# Tuning a minibinder against a tetracycline repressor-like domain

## The starting design

The starting design is a 93-residue minibinder that lays two of its helices against a helical surface on its target, a tetracycline repressor-like C-terminal domain-containing protein from Amycolatopsis.

Target sequence: MPDSGTLRDDLLAYATSLAKYLTSPAGNALDRTLASAGDDPITQQLRDQYWDARYAQPGQIAAWAVKRGELPEATDPRFVLELLVAPPHFRIVLTREPLDPDLPARIVDALLHGLLPAADGPPRSRLS

Starting binder: SRREVIRAYTRIKRAAYELYLQGITRREIIPRLLKKYPEAFRDFGMTEESARFLLREVLIMIKREYNREHGLDDDDDDDDDDDDDRRRRRRRR

Computed backbone of the complex, before any changes:
């Protein structure tokens, strides 16, 4: 049984593991190298595969949450994942700031507060 | 160097795919790679926890690559050996 019948626990576990990975020298180096990969087809293919896998791992969390009714059916799972993974990359990889130990929890809580449905009306997430 | 990073990543990916082709479960592939190529991960500066994170993503990638090459659906083996020891053996039809 997934002990993660809650969306929050699943997202927090992933974001925590990602932050630790990005703080490691090898994870940091691999992300930077693939993010700046050149135009040659082999390197582009590796970059695309790497990022596709990065989004696929947490994508199941979002899809299961929609099936369980924890997220609105109209939720854009890719957007949820981008909101989850972008802040650790920005801080750890781009600006090279130290890991804030509570950063994963702060990301997840901000994301869930903003993703829960309003009382009325469908979200307009794709038009912004 | 960038070339060394890409070369190490490609080597790890190919080694994982070879084990997958031999029918080794994804759960078993990670510990085998860590034992067989410990210097590659250590010289790459990767802790065991970080290596497991990377390898989980690599396993997703090789499964998708295998399924695409063989005309299989990506979601048809979510019960195979996805993550840990708690997974029960898939019930036969």

On binder helix 4, F53 nestles among target Y14, S17, L18 and Y21. Two salt bridges flank it, binder E49 to target K20 and binder E57 to target R54. Helix 1 uses R2, V5, I6 and Y9 to cover a patch that includes target L30, T33, L46 and Y50, while binder F44 and M46 rest on target A26.

All structures and effects here come from comparing computed models, not from measurements. Each round changes the baseline, the best design so far, and is judged against it.

## Round 1: F53I + L54V + R56Q

Binder F53 sits in its four-residue pocket, L54 touches target Y21 and L30, and R56 grazes target Q57. What happens when all three become smaller?

Prediction: The modelled interaction gets much weaker, leaving no reliable pose. Isoleucine and valine may fill the space poorly, but the three changes cannot be judged separately.

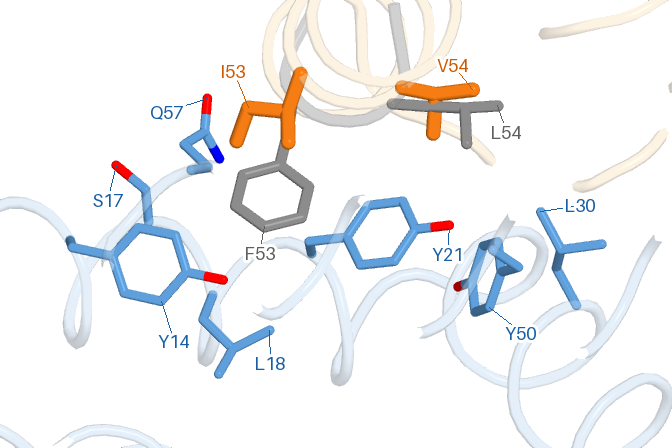
F53I and L54V overlaid on the baseline pose near target Y14, L18, Y21 and L30, with old side chains gray, new ones orange and target residues blue. Each close-up shows one of several predicted models, with close polar atoms joined by dashes; the text counts only contacts that most of the models share.

## Round 2: E57L

Binder E57 lies against target A53 and R54, pairing with the arginine's charge. How does leucine, similar in size but nonpolar, fare?

Prediction: The change is predicted to destabilize the complex severely, and the binder's placement becomes uncertain. The likely cost is the salt bridge, which leucine cannot form.

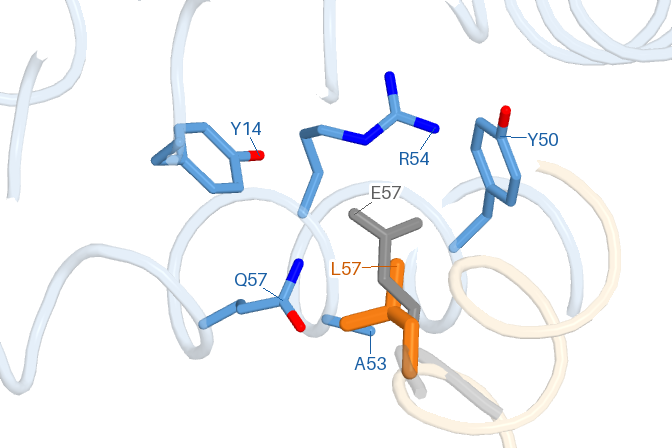
E57L overlaid on the baseline pose beside target A53 and R54.

## Round 3: R2K + F53T + R64K

Binder R2 touches target T33 and hydrogen-bonds to S36, F53 fills its pocket, and R64 brushes target D52 and A56. What comes of two lysines and a threonine?

Prediction: The modelled interaction is far weaker, with no dependable arrangement. Both lysines keep the positive charge, so the lost ring is the natural suspect, though this round does not isolate it.

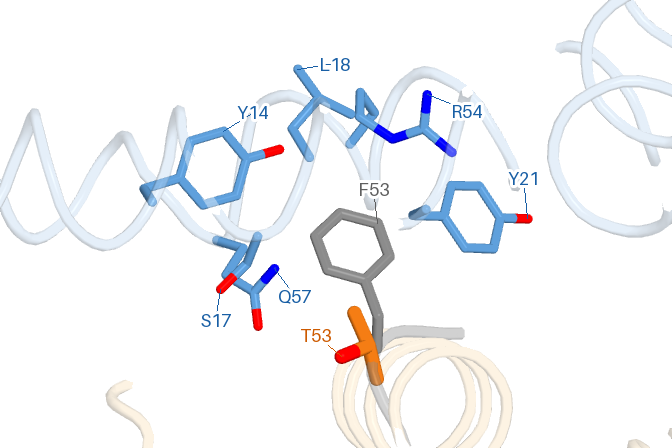
F53T overlaid on the baseline pose among target Y14, S17, L18 and Y21.

## Round 4: F44Y

On binder helix 3, F44 leans on target A26. What does adding one hydroxyl to the ring do?

Prediction: It is predicted to destabilize the complex greatly, and no clear pose emerges. The hydroxyl might be hard to accommodate, but the lone alanine contact does not explain so large an effect.

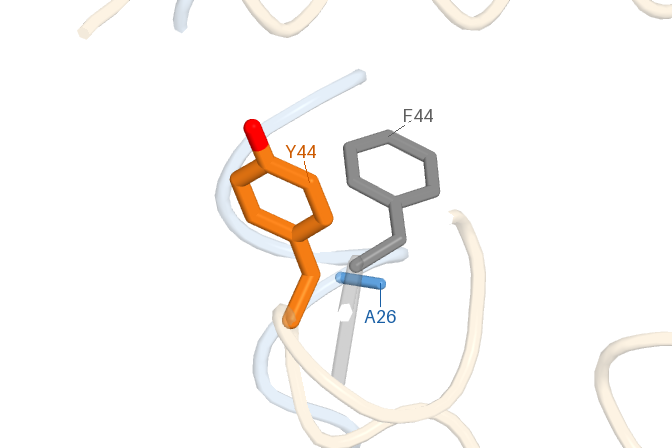
F44Y overlaid on the baseline pose next to target A26.

## Round 5: E49Y

Binder E49 forms the salt bridge to target K20. How does a neutral aromatic side chain compare?

Prediction: The modelled interaction weakens sharply, and the binder cannot be placed with confidence. Lost charge, added bulk or both could be responsible.

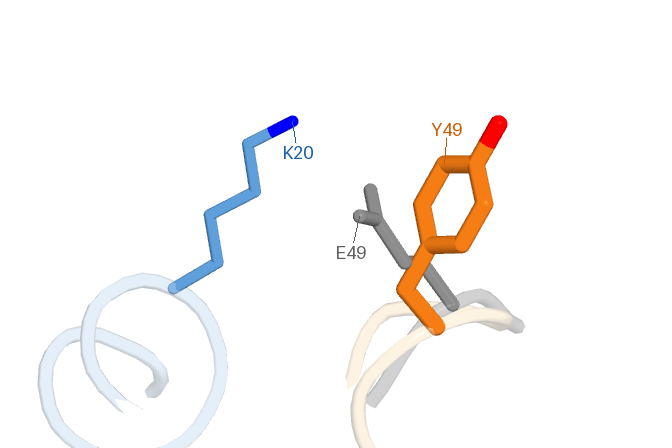
E49Y overlaid on the baseline pose next to target K20.

## Round 6: E57I

Binder E57, the partner of target R54, now becomes isoleucine, which branches close to the backbone. What follows?

Prediction: A large destabilization is predicted, without a trustworthy pose. As with leucine, removing the carboxylate probably leaves R54 without its partner.

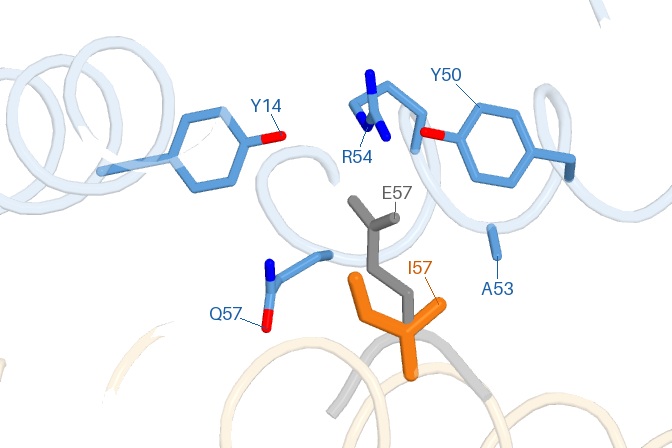
E57I overlaid on the baseline pose near target Y50, A53 and R54.

## Round 7: Y9W

On binder helix 1, Y9 touches target L30, L46 and Y50. How does this patch receive a larger ring?

Prediction: The modelled interaction gets weaker. W9 keeps L30 and L46 but loses Y50, and binder V5 loses target A29. The bulkier indole may nudge helix 1 out of its close fit.

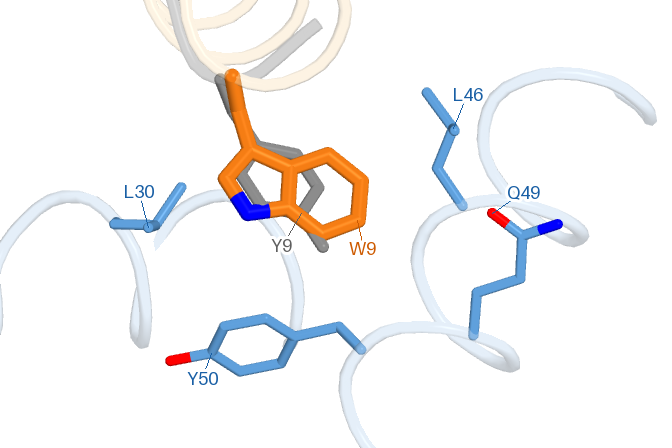
Y9W with target L30, L46, Q49 and Y50.

## Round 8: F53D

Binder F53, surrounded by target Y14, S17, L18 and Y21, is changed alone this time. What does aspartate do there?

Prediction: It is predicted to destabilize the complex heavily, leaving no credible pose. A short, charged side chain probably leaves this largely hydrophobic pocket unfilled and is costly to bury.

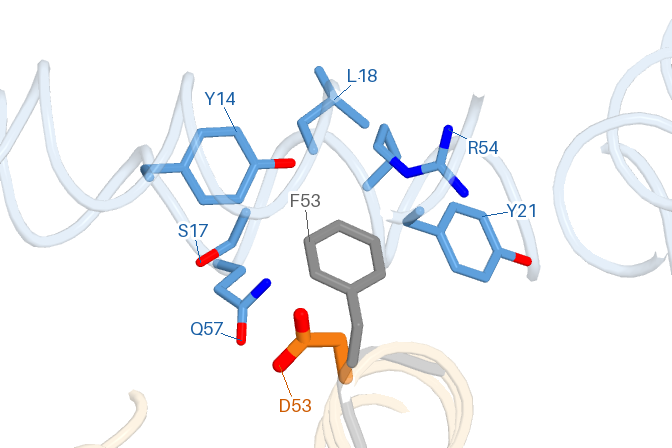
F53D overlaid on the baseline pose among target Y14, S17, L18 and Y21.

## Round 9: T47D

Binder T47 lies in the loop before helix 4 and has no lasting contact with the target. Does an aspartate here matter?

Prediction: The change is predicted to stabilize the complex, and T47D joins the baseline. D47 has no consistent target contact either, although binder I60 gains one with target A56. Aspartate might favor the start of the helix or complement target K20 at a distance, but the contacts do not settle the reason.

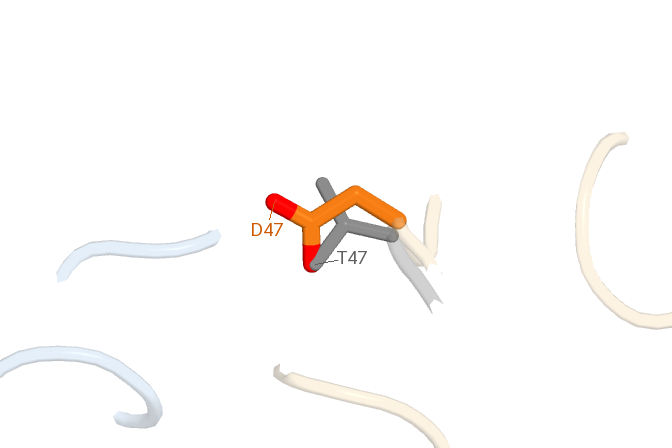
T47D in the binder loop, with no target residue close enough to draw.

## Round 10: E49Q

Glutamine keeps the shape of binder E49 but drops the charge that pairs with target K20. What is that charge worth?

Prediction: The modelled interaction is about unchanged, so the baseline keeps E49. Q49 only skims K20, while binder Y9 gains target L34 and binder R87 forms a salt bridge with target D10. Those gains may compensate, or the K20 bridge may be dispensable, which would point to bulk as the trouble with E49Y.

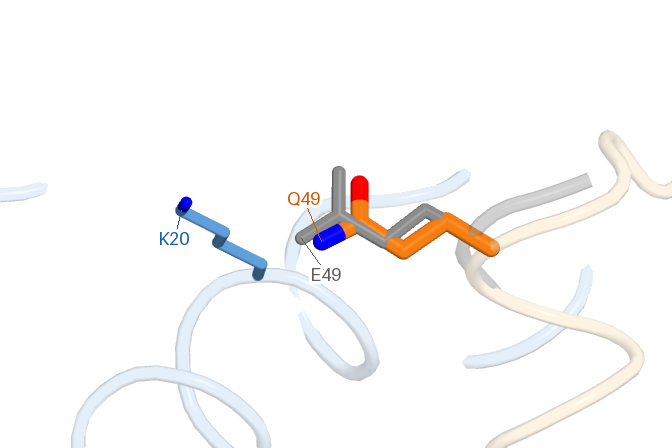
E49Q beside target K20.

## Round 11: F53A + E57Q + R64T

Binder F53 occupies the pocket by target Y21, E57 pairs with target R54, and R64 lightly meets target D52 and A56. How do alanine, glutamine and threonine fare together?

Prediction: The modelled interaction becomes far weaker, and the pose is unresolved. Losing both the ring and the salt bridge is a plausible cause, but each change's share is unknown.

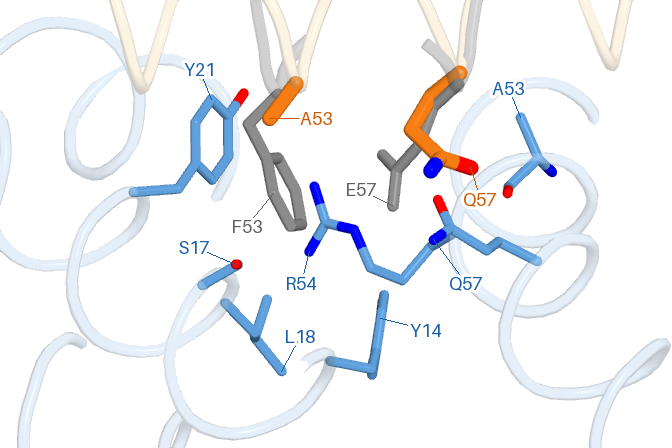
F53A and E57Q overlaid on the baseline pose near target Y14, Y21 and R54.

## Round 12: Y9F

Binder Y9 rests against target L30, L46 and Y50. What happens when its hydroxyl is removed?

Prediction: The modelled interaction gets stronger, and Y9F is carried forward. F9 keeps all three contacts, and binder M61 now reaches target Y50. Taken with Y9W, this suggests that the patch prefers a compact, nonpolar ring.

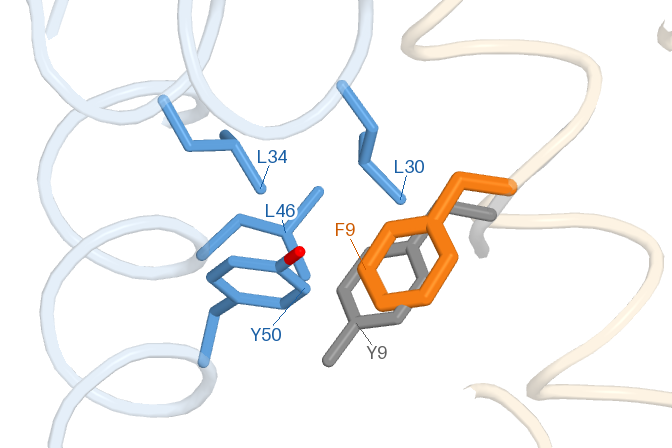
Y9F with target L30, L34, L46 and Y50.

## Round 13: E57I

With T47D and Y9F in place, binder E57 still lies along target R54 and pairs with it. How does isoleucine do in this setting?

Prediction: Again it is predicted to destabilize the complex severely, with no reliable placement. The gains elsewhere apparently cannot cover for the glutamate.

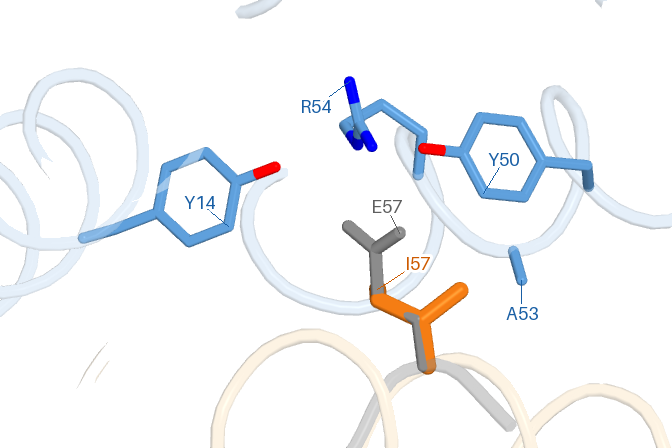
E57I overlaid on the updated baseline pose near target A53 and R54.

## Round 14: E57Y

Binder E57 holds target R54 by charge, but aromatic rings can also associate with arginine. What does tyrosine offer?

Prediction: The modelled interaction is much weaker, and no convincing pose remains. Tyrosine, leucine and isoleucine differ in shape but all lack a negative charge, the likeliest common explanation.

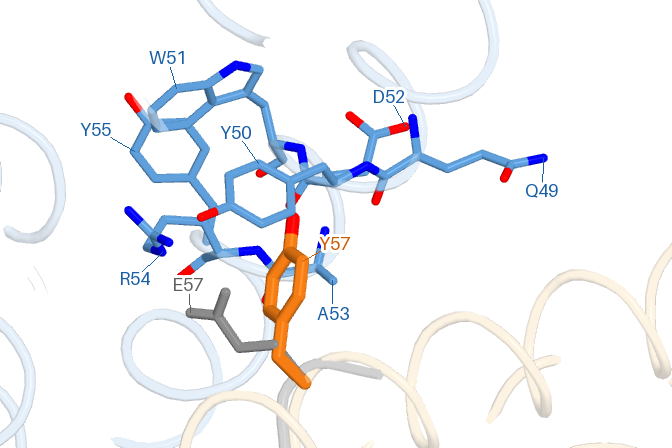
E57Y overlaid on the baseline pose beside target Q49 through Y55.

## Round 15: S50D

In the current baseline, S50 on binder helix 4 touches target Y21. What does a negative charge do here, close to target K20?

Prediction: The modelled interaction holds roughly steady, and S50 stays. D50 keeps Y21 and forms a salt bridge with K20, while binder R2 picks up target A37. The new bridge may only repay the cost of shedding water or sitting beside other acidic residues.

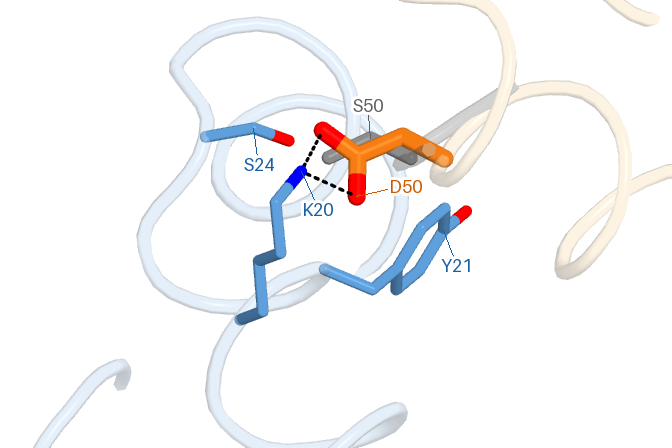
S50D with target K20, Y21 and S24.

## Round 16: T10L + F44H + S50Q

On binder helix 1, T10 just reaches target L46. Binder F44 rests on target A26, and S50 on target Y21. What results from changing all three?

Prediction: The combination is predicted to stabilize the complex and becomes the baseline. L10 settles against L46, and H44 keeps A26 while adding a backbone-to-backbone hydrogen bond with it. Q50 touches target K20, Y21 and S24, and hydrogen-bonds to T23 and the K20 backbone. Binder F53 also gains target R54 and Q57, and E57 gains target Y50. The longer reach of leucine and glutamine plausibly helps, but no single change can take the credit.

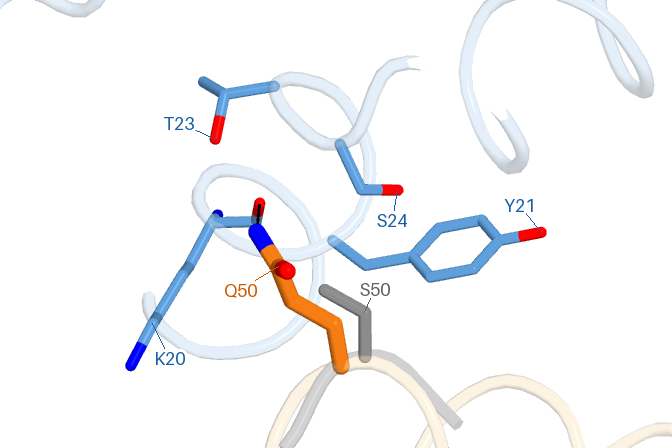
S50Q with target K20, Y21, T23 and S24.

## The final design: Y9F + T10L + F44H + T47D + S50Q

The best design comes from round 16: SRREVIRAFLRIKRAAYELYLQGITRREIIPRLLKKYPEAFRDHGMDEEQARFLLREVLIMIKREYNREHGLDDDDDDDDDDDDDRRRRRRRR

Its modelled interaction is far stronger than the starting design's, and its interface is predicted with confidence. In this model, binder D47 joins E49 in pairing with target K20.

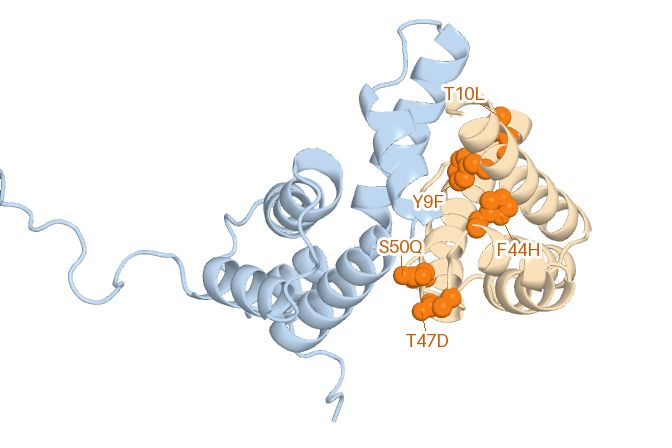
The final complex, with the target pale blue, the binder pale orange and the changed side chains as orange spheres.

## What this target wants

The predictions favor two anchors on binder helix 4: phenylalanine at 53, in the pocket of target Y14, S17, L18 and Y21, and glutamate at 57, opposite target R54. On helix 1 they favor phenylalanine at 9, against target L30 and Y50, over tyrosine and especially tryptophan.

Around that core, they favor aspartate at binder position 47 and, as a set, leucine at 10, histidine at 44 and a hydrogen-bonding glutamine at 50. Charge near target K20 looks negotiable, since glutamine at 49 and aspartate at 50 each make little difference.

The predictions argue against tyrosine at binder position 44 or 49, a small or charged residue at 53, and a nonpolar or aromatic one at 57.